Designing a minibinder for a DUF3227 domain-containing protein

The binder covers a mostly helical surface on its target, a DUF3227 domain-containing protein from Candidatus Bathyarchaeota archaeon. Leucine, isoleucine and methionine make much of this surface hydrophobic, while charged side chains and exposed backbone offer polar partners.

Target sequence: MINAVEKGEGWNAFFVEVVDETLKQILKEDGAKVIYEFLENHSCLKLEEISDKPEVFSASLEMLMASAARVIEQMILKKLYSELGLKFEEKKGCGFPDYIKELRKSAVDKE

Starting binder, 75 residues: MYEALAEALEAFLEIIAEIIDDEDDEESEEKLRKLYRRLAEEYQRVGRKLKKKGEPISSEEIFLYKLFVAILKPN

Modelled complex:
Amino acid sequence: MINAVEKGEGWNAFFVEVVDETLKQILKEDGAKVIYEFLENHSCLKLEEISDKPEVFSASLEMLMASAARVIEQMILKKLYSELGLKFEEKKGCGFPDYIKELRKSAVDKE
Amino acid sequence: MYEALAEALEAFLEIIAEIIDDEDDEESEEKLRKLYRRLAEEYQRVGRKLKKKGEPISSEEIFLYKLFVAILKPN
Repeated sequence: MINAVEKGEGWNAFFVEVVDETLKQILKEDGAKVIYEFLENHSCLKLEEISDKPEVFSASLEMLMASAARVIEQMILKKLYSELGLKFEEKKGCGFPDYIKELRKSAVDKE
Repeated sequence: MYEALAEALEAFLEIIAEIIDDEDDEESEEKLRKLYRRLAEEYQRVGRKLKKKGEPISSEEIFLYKLFVAILKPN
């Protein structure tokens, strides 16, 4: 069996899949496409790059939809943590990029 | 105007998130239909204000409006 979960590559595919599924679930397919178009046009951020630039992703969502971005971000985080067998708990002073960096470090450290 | 659309979207998404966390049943689908109706009313209200004022529209407002259209579009 080929180990598809290597550092960086496995994380990126996993992250993008969760984001895509979450956006389509709550915004429908066409709504998700609007988000991707905004990210590329406004922030020059391609979908396959969001796992490397979670701070740009988060800031872009907040620019587009203000406080509504938090709801989407929390749903993404909840699913990411759940898929990794972890429980998502909000921490004071932590934003979306902080949680993503923690998750990526946790995946690396377990190996 | 932009903030009003974003606030309406936030309220909509919060209730969607609650429904998704709960069991997906007929009661949840009825709540979702009520939310779509409320969101459509806010969308129409804001759209009427945009036409009346003739104000310039920012890139963010255009994309947010497109997002509302995508969410409200019948399948």

The binder meets this surface mainly through helices 1 and 3. Each mutant is made from the template, meaning the best design so far, and compared with it. All structures and binding effects are computed, not measured, and reflect how a prediction model rates each interface.

Problem 1. What does D21Y do in helix 1?

Solution. Predicted binding is about unchanged. A salt bridge to target K78 gives way to tyrosine packing against target M75 and K78, apparently an even trade. The template stays.

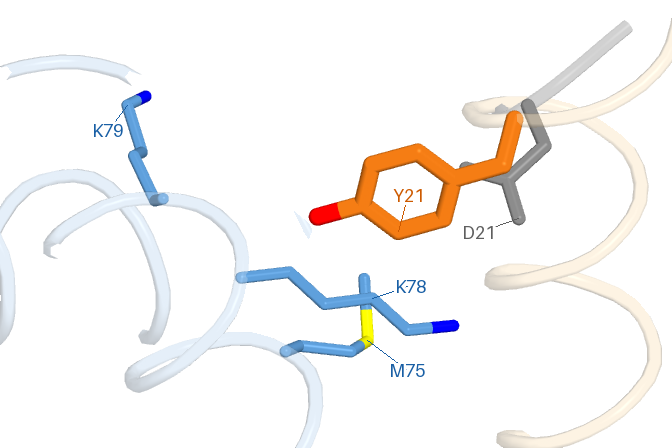
D21Y beside target M75, K78 and K79, with the old side chain gray, the new one orange and target residues blue. The close-ups each come from a single predicted structure, whose polar contacts are dashed; a bond that most other predictions lack is treated as absent in the text.

Problem 2. How does A6Y+I20T+F63L+A70H fare?

Solution. The predicted loss is large. In the template, A6 grazes the target, I20 rests on target Q25, F63 on target E37 and F38, and A70 on target D30. The mutant cannot be placed reliably, so no single change can be blamed.

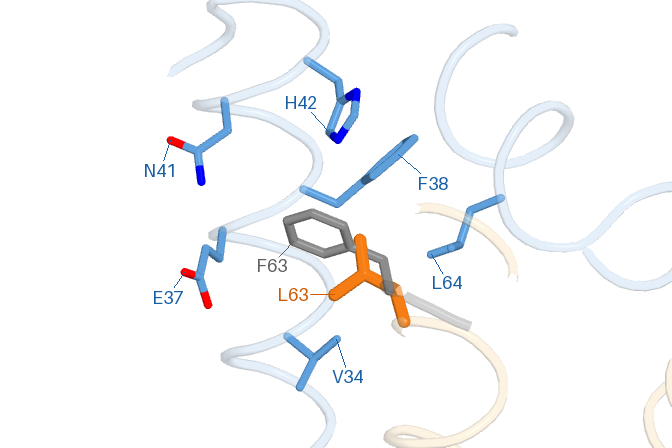
F63L near target E37, F38 and H42.

Problem 3. What follows from D21L?

Solution. The predicted effect is neutral. Leucine gives up the salt bridge to target K78 and finds no lasting replacement, which suggests that the bridge contributes little.

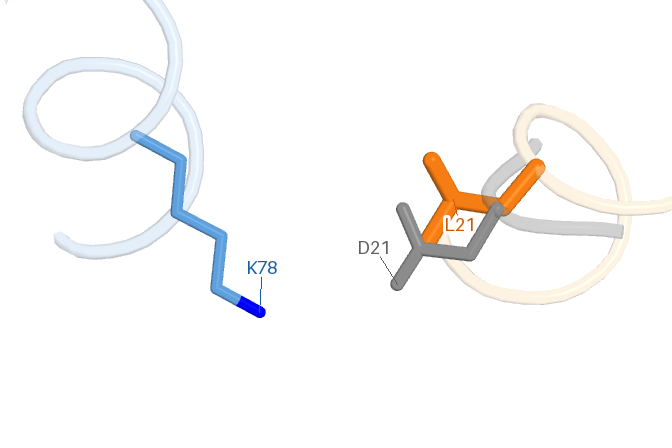
D21L beside target K78.

Problem 4. What does Y2L+A6L+A17L+Y36F do?

Solution. Predicted binding holds level. Y2's hydrogen bonds to the backbone of target M63 and L64 disappear, as does Y36's faint contact with target K28. Meanwhile, L6 packs against target M65, and L17 reaches target V71 as well as M75. The added hydrophobic contact may offset the losses.

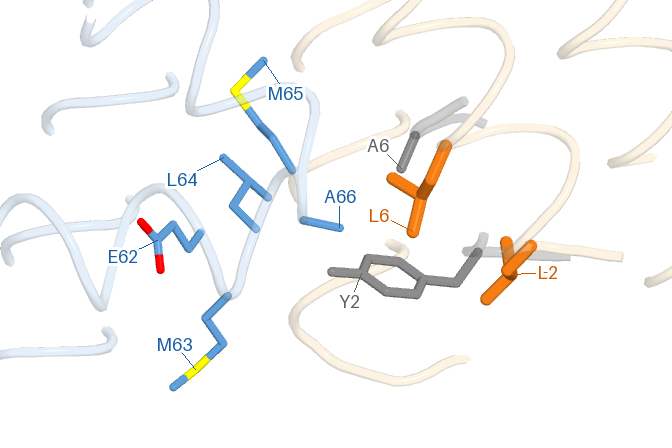
Y2L+A6L near target M63, L64 and M65.

Problem 5. How does A6S compare with the template?

Solution. It makes little predicted difference. Serine, nearly as small as alanine, likewise only brushes target M65, A66 and A68. The starting design remains the template.

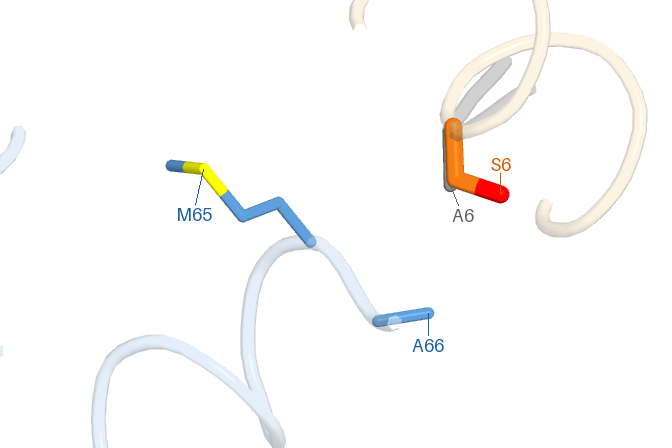
A6S beside target M65 and A66.

Problem 6. What happens with I16K in helix 1?

Solution. It is predicted to boost binding greatly, and the mutant becomes the template. Lysine keeps the packing against target I26 and adds a hydrogen bond to that residue's backbone. A long carbon chain with a polar tip can do both jobs, which may explain the gain. Binder L13 also reaches target I26, while D21 loses its salt bridge.

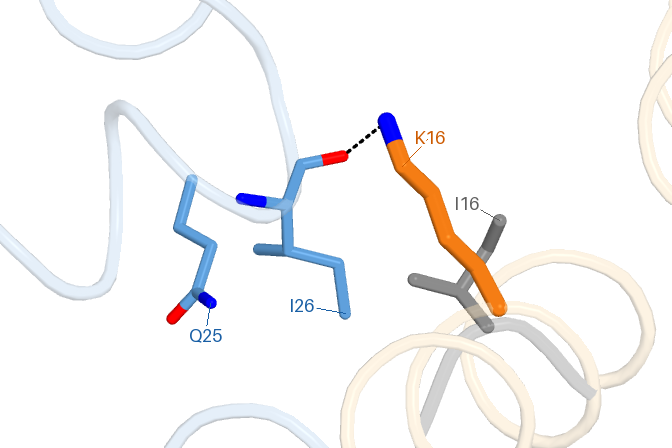
I16K beside target Q25 and I26.

Problem 7. What is the effect of E14Y+I20H+E60V+F63L?

Solution. It is predicted to destabilize the complex severely. E14 is peripheral in the template, but I20 lies against target Q25 and I26, and E60 and F63 share target F38. No trustworthy pose emerges. As in mutant 2, both I20 and F63 are replaced, which casts suspicion on them without isolating either.

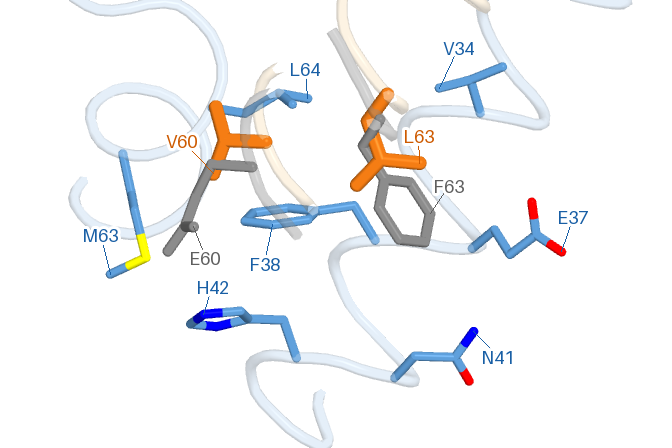
E60V+F63L near target F38, H42 and M63.

Problem 8. What does E60L do in helix 3?

Solution. The predicted effect is negative. Leucine touches target F38 and M63 just as glutamate does, so the more hydrophobic side chain gains no partner. The cost may lie elsewhere: binder Y2 loses a hydrogen bond to target A66, and binder L13 leaves target A68.

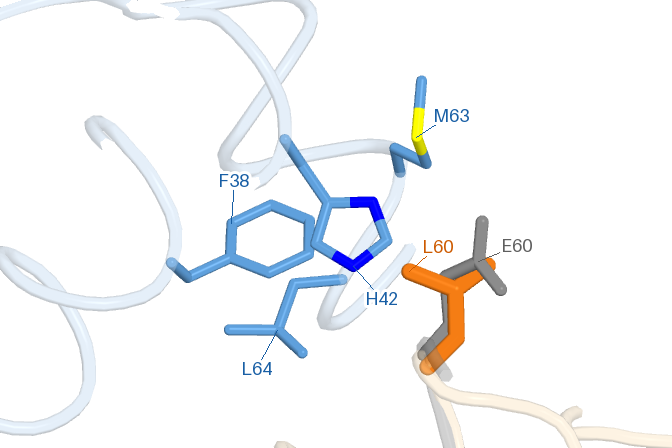
E60L near target F38 and M63.

Problem 9. How does S59Q fare?

Solution. It is predicted to diminish binding. Serine skims target H42 from helix 3, and the longer glutamine only skims target N41 and H42. Binder L13 again leaves target A68, but the local contacts offer no clear explanation.

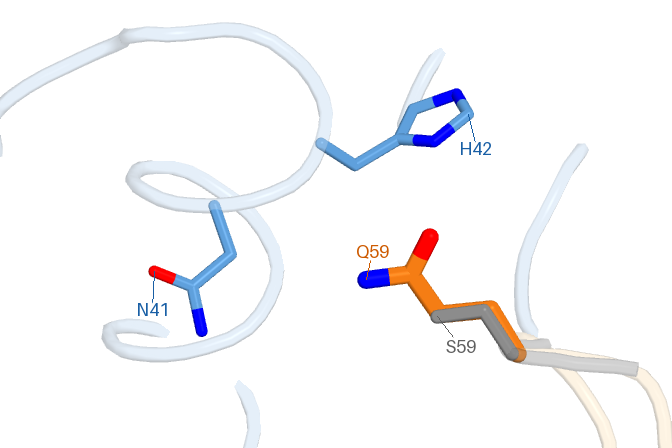
S59Q beside target N41 and H42.

Problem 10. What follows from L64M in the binder's helix 3?

Solution. The result is a predicted loss. Methionine settles against target M65, which leucine only grazes, but binder Y2 loses contact with target L64 and A66, and binder L13 with target A68. Closer packing here may unsettle helix 1.

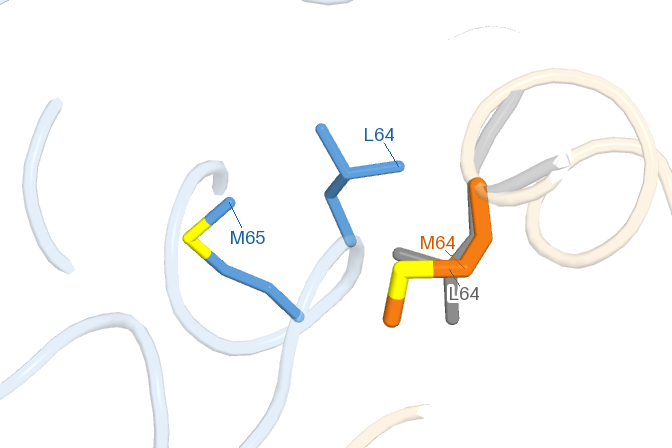
Binder L64M beside target L64 and M65.

Problem 11. What does L9K do in helix 1?

Solution. It is predicted to destabilize the complex. Leucine sits on target M65 and A68, whereas lysine holds no stable contact. The binder shifts, and Y2 loses its hold on target M63 and L64. This hydrophobic patch probably accommodates a charge poorly.

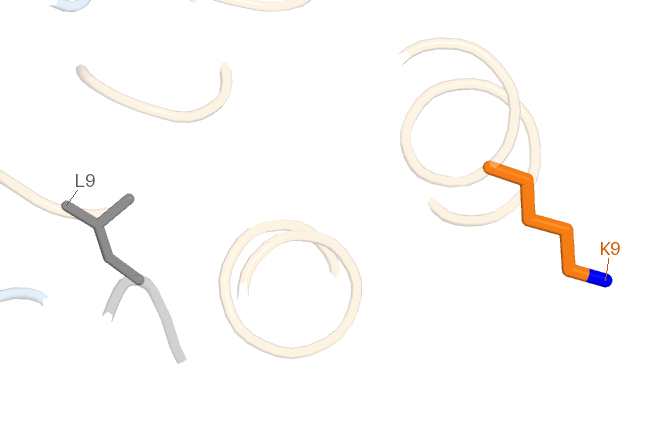
L9K, with the old binder superimposed on the new pose.

Problem 12. How does V69A in helix 3 compare?

Solution. It brings a predicted gain and joins I16K in the template. Neither side chain keeps contact with the target, so the effect is presumably indirect. Binder I20 now reaches target M75, and binder L64 meets target L64. Some contacts lapse, including K16's hydrogen bond, so that bond seems dispensable here.

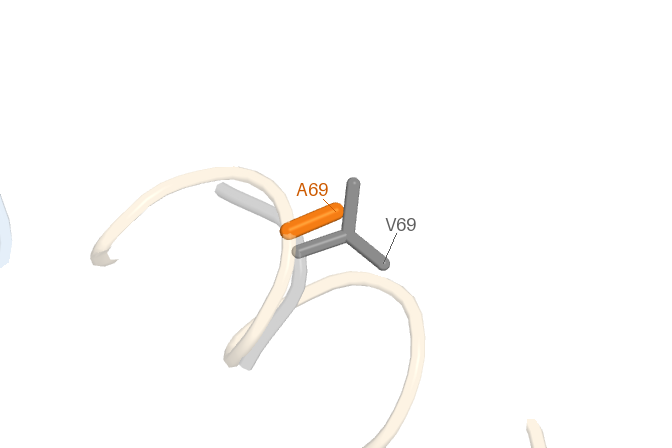
V69A, with no target residue near enough to draw.

Problem 13. What happens with L13F+K16L+I20V+D21N?

Solution. The predicted effect is strongly negative. F13 keeps leucine's partners and adds target L27 and M65, and L16 stays on target I26. V20 loses target M75, and N21 drops the salt bridge to target K78, which the current template has regained. Crowding at position 13 or removal of the lysine could be responsible, but neither is isolated.

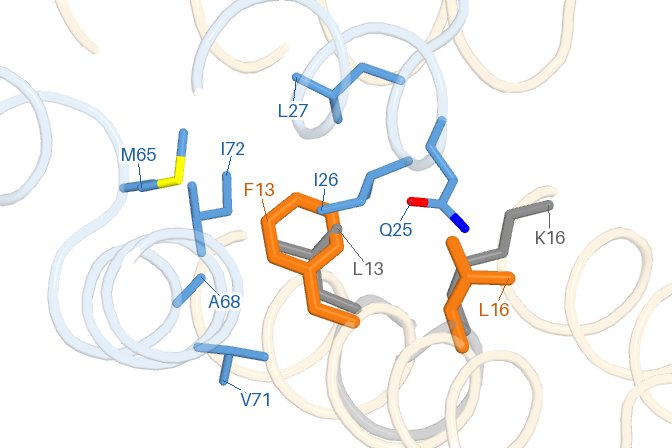
L13F+K16L near target I26, L27, M65 and I72.

Problem 14. How does L9Q+E10H+E60Y+F63Y fare?

Solution. It is predicted to diminish binding sharply. H10 keeps the hydrogen bond to target S67, Y60 adds packing against target F38, and Y63 bonds to target N41. However, Q9 scarcely reaches target M65 and A68. Together with L9K, this suggests a need for hydrophobic packing at position 9, though the other changes may contribute.

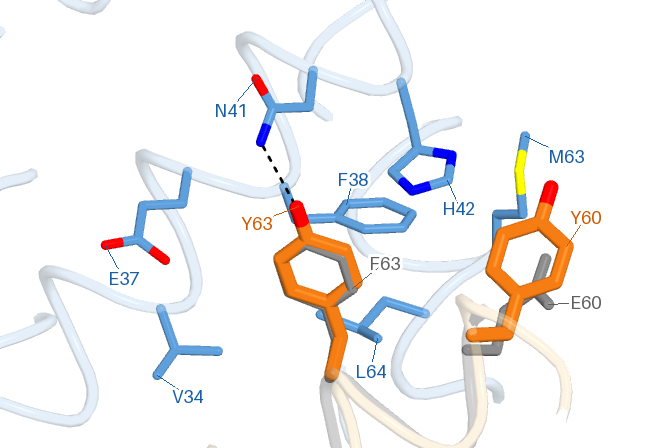
E60Y+F63Y near target F38, N41 and M63.

Problem 15. What does E10L+I20Y+D21Q+F63K do?

Solution. It gives a predicted loss. L10 cannot hydrogen-bond to target S67 through its side chain, Q21 loses the salt bridge, and Y20 keeps isoleucine's partners. K63 trades target E37 and H42 for target L64, and binder K66 loses its bridge to target E37. Several of these losses could share the cost.

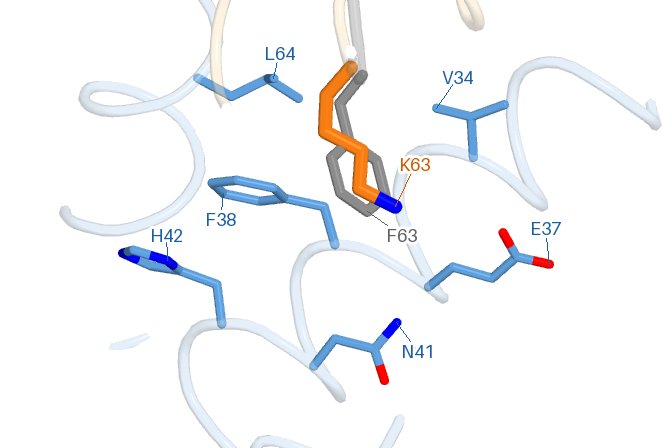
F63K near target E37, F38 and L64.

Problem 16. What is the effect of E10D+K16R+I20R+S59A?

Solution. Predicted binding scarcely moves. D10 preserves the hydrogen bond to target S67, and R16 stays on target I26 while bonding to the backbone of target Q25. R20 loses its packing, and A59 lacks serine's bond to target H42. Gains and losses may cancel, and the template stays.

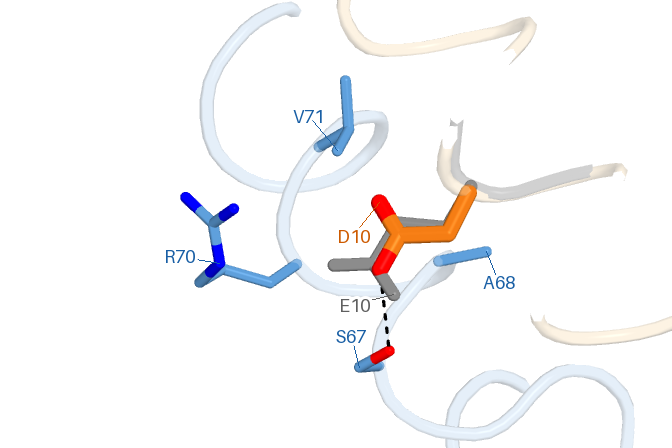
E10D near target S67 and A68.

Problem 17. What follows from A6K in helix 1?

Solution. The predicted effect is negative. Lysine presses against target M65, which alanine only brushes, while binder Y2 loses its hydrogen bonds to target M63 and L64. Serine is tolerated here, as is leucine among other changes, so lysine's charge or reach may be the trouble.

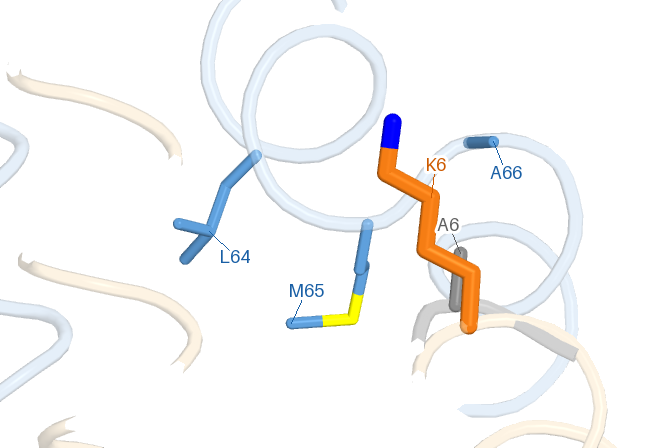
A6K beside target L64, M65 and A66.

Problem 18. How does E60A compare?

Solution. There is no clear predicted gain or loss, and the template stays. Glutamate's packing against target M63 fades to a light touch on target M63 and L64, so a long side chain seems unnecessary here.

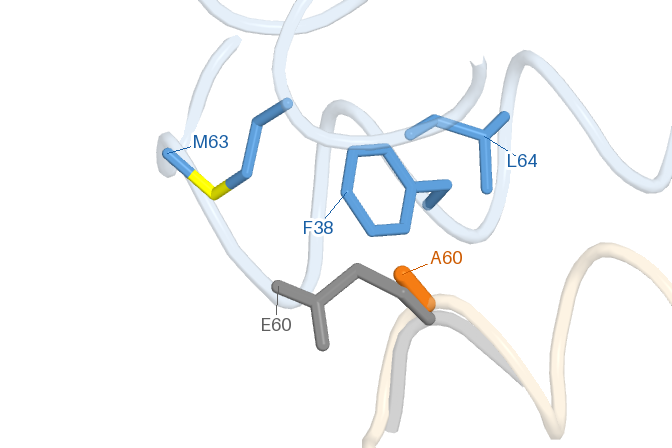
E60A near target F38, M63 and L64.

Problem 19. What does E18D+D21N+S28A+E60A do?

Solution. It is predicted to stabilize the complex and becomes the template. Positions 18 and 28 have no persistent target contact before or after, N21 gives up the salt bridge, and A60 eases off target M63. Binder I20 gains target I26, but the contacts do not fully explain the result. E60A alone is neutral, so the other changes probably matter, perhaps through alanine's helical preference at position 28 in helix 2.

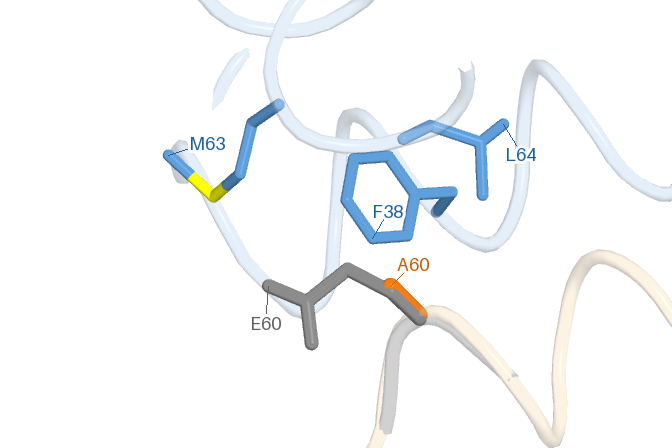
The E60A change of this mutant, near target F38, M63 and L64.

The best design carries I16K+E18D+D21N+S28A+E60A+V69A, with a confidently modelled interface and a large predicted gain over the start.

Final sequence: MYEALAEALEAFLEIKADIINDEDDEEAEEKLRKLYRRLAEEYQRVGRKLKKKGEPISSAEIFLYKLFAAILKPN

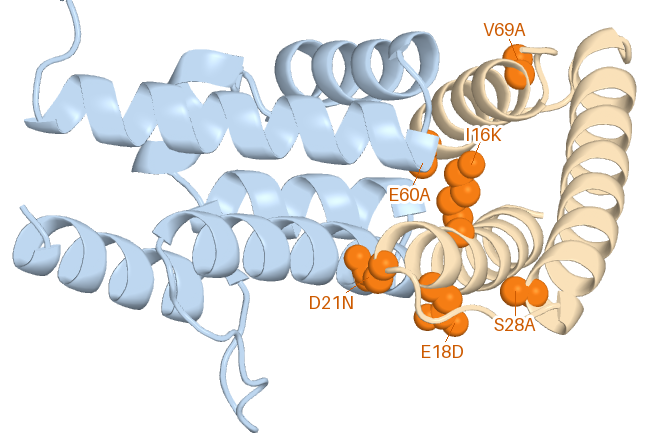
The final complex, with the target pale blue, the binder pale orange and side chains that differ from the start as orange spheres.

The predictions favor a hydrophobic face on helix 1, with L9 on target M65 and A68, L13 on target I26, V71 and I72, and A17 and I20 on target M75. At position 16, beside target I26, they strongly prefer lysine, with its long chain and polar tip, to isoleucine. Binder E10 hydrogen-bonds to target S67, and Y2 to the nearby target backbone, although Y2 can be replaced alongside other changes.

On helix 3, the favored design keeps aromatic F63 against target F38 and aliphatic L67 against target L27 and V34. Binder K66 and the loop residue K73 pair with target E37 and D30, respectively. None of these four is tested alone, but every mutant that replaces F63 shows a predicted loss. Alanine is preferred at position 69 and suffices at 60, and position 21 needs no salt bridge.

The predictions disfavor lysine at binder positions 6 and 9, glutamine at 59, leucine at 60 and methionine at 64. Each of these disturbs contacts of Y2 or L13, which suggests that keeping helix 1 seated matters more than adding a local contact.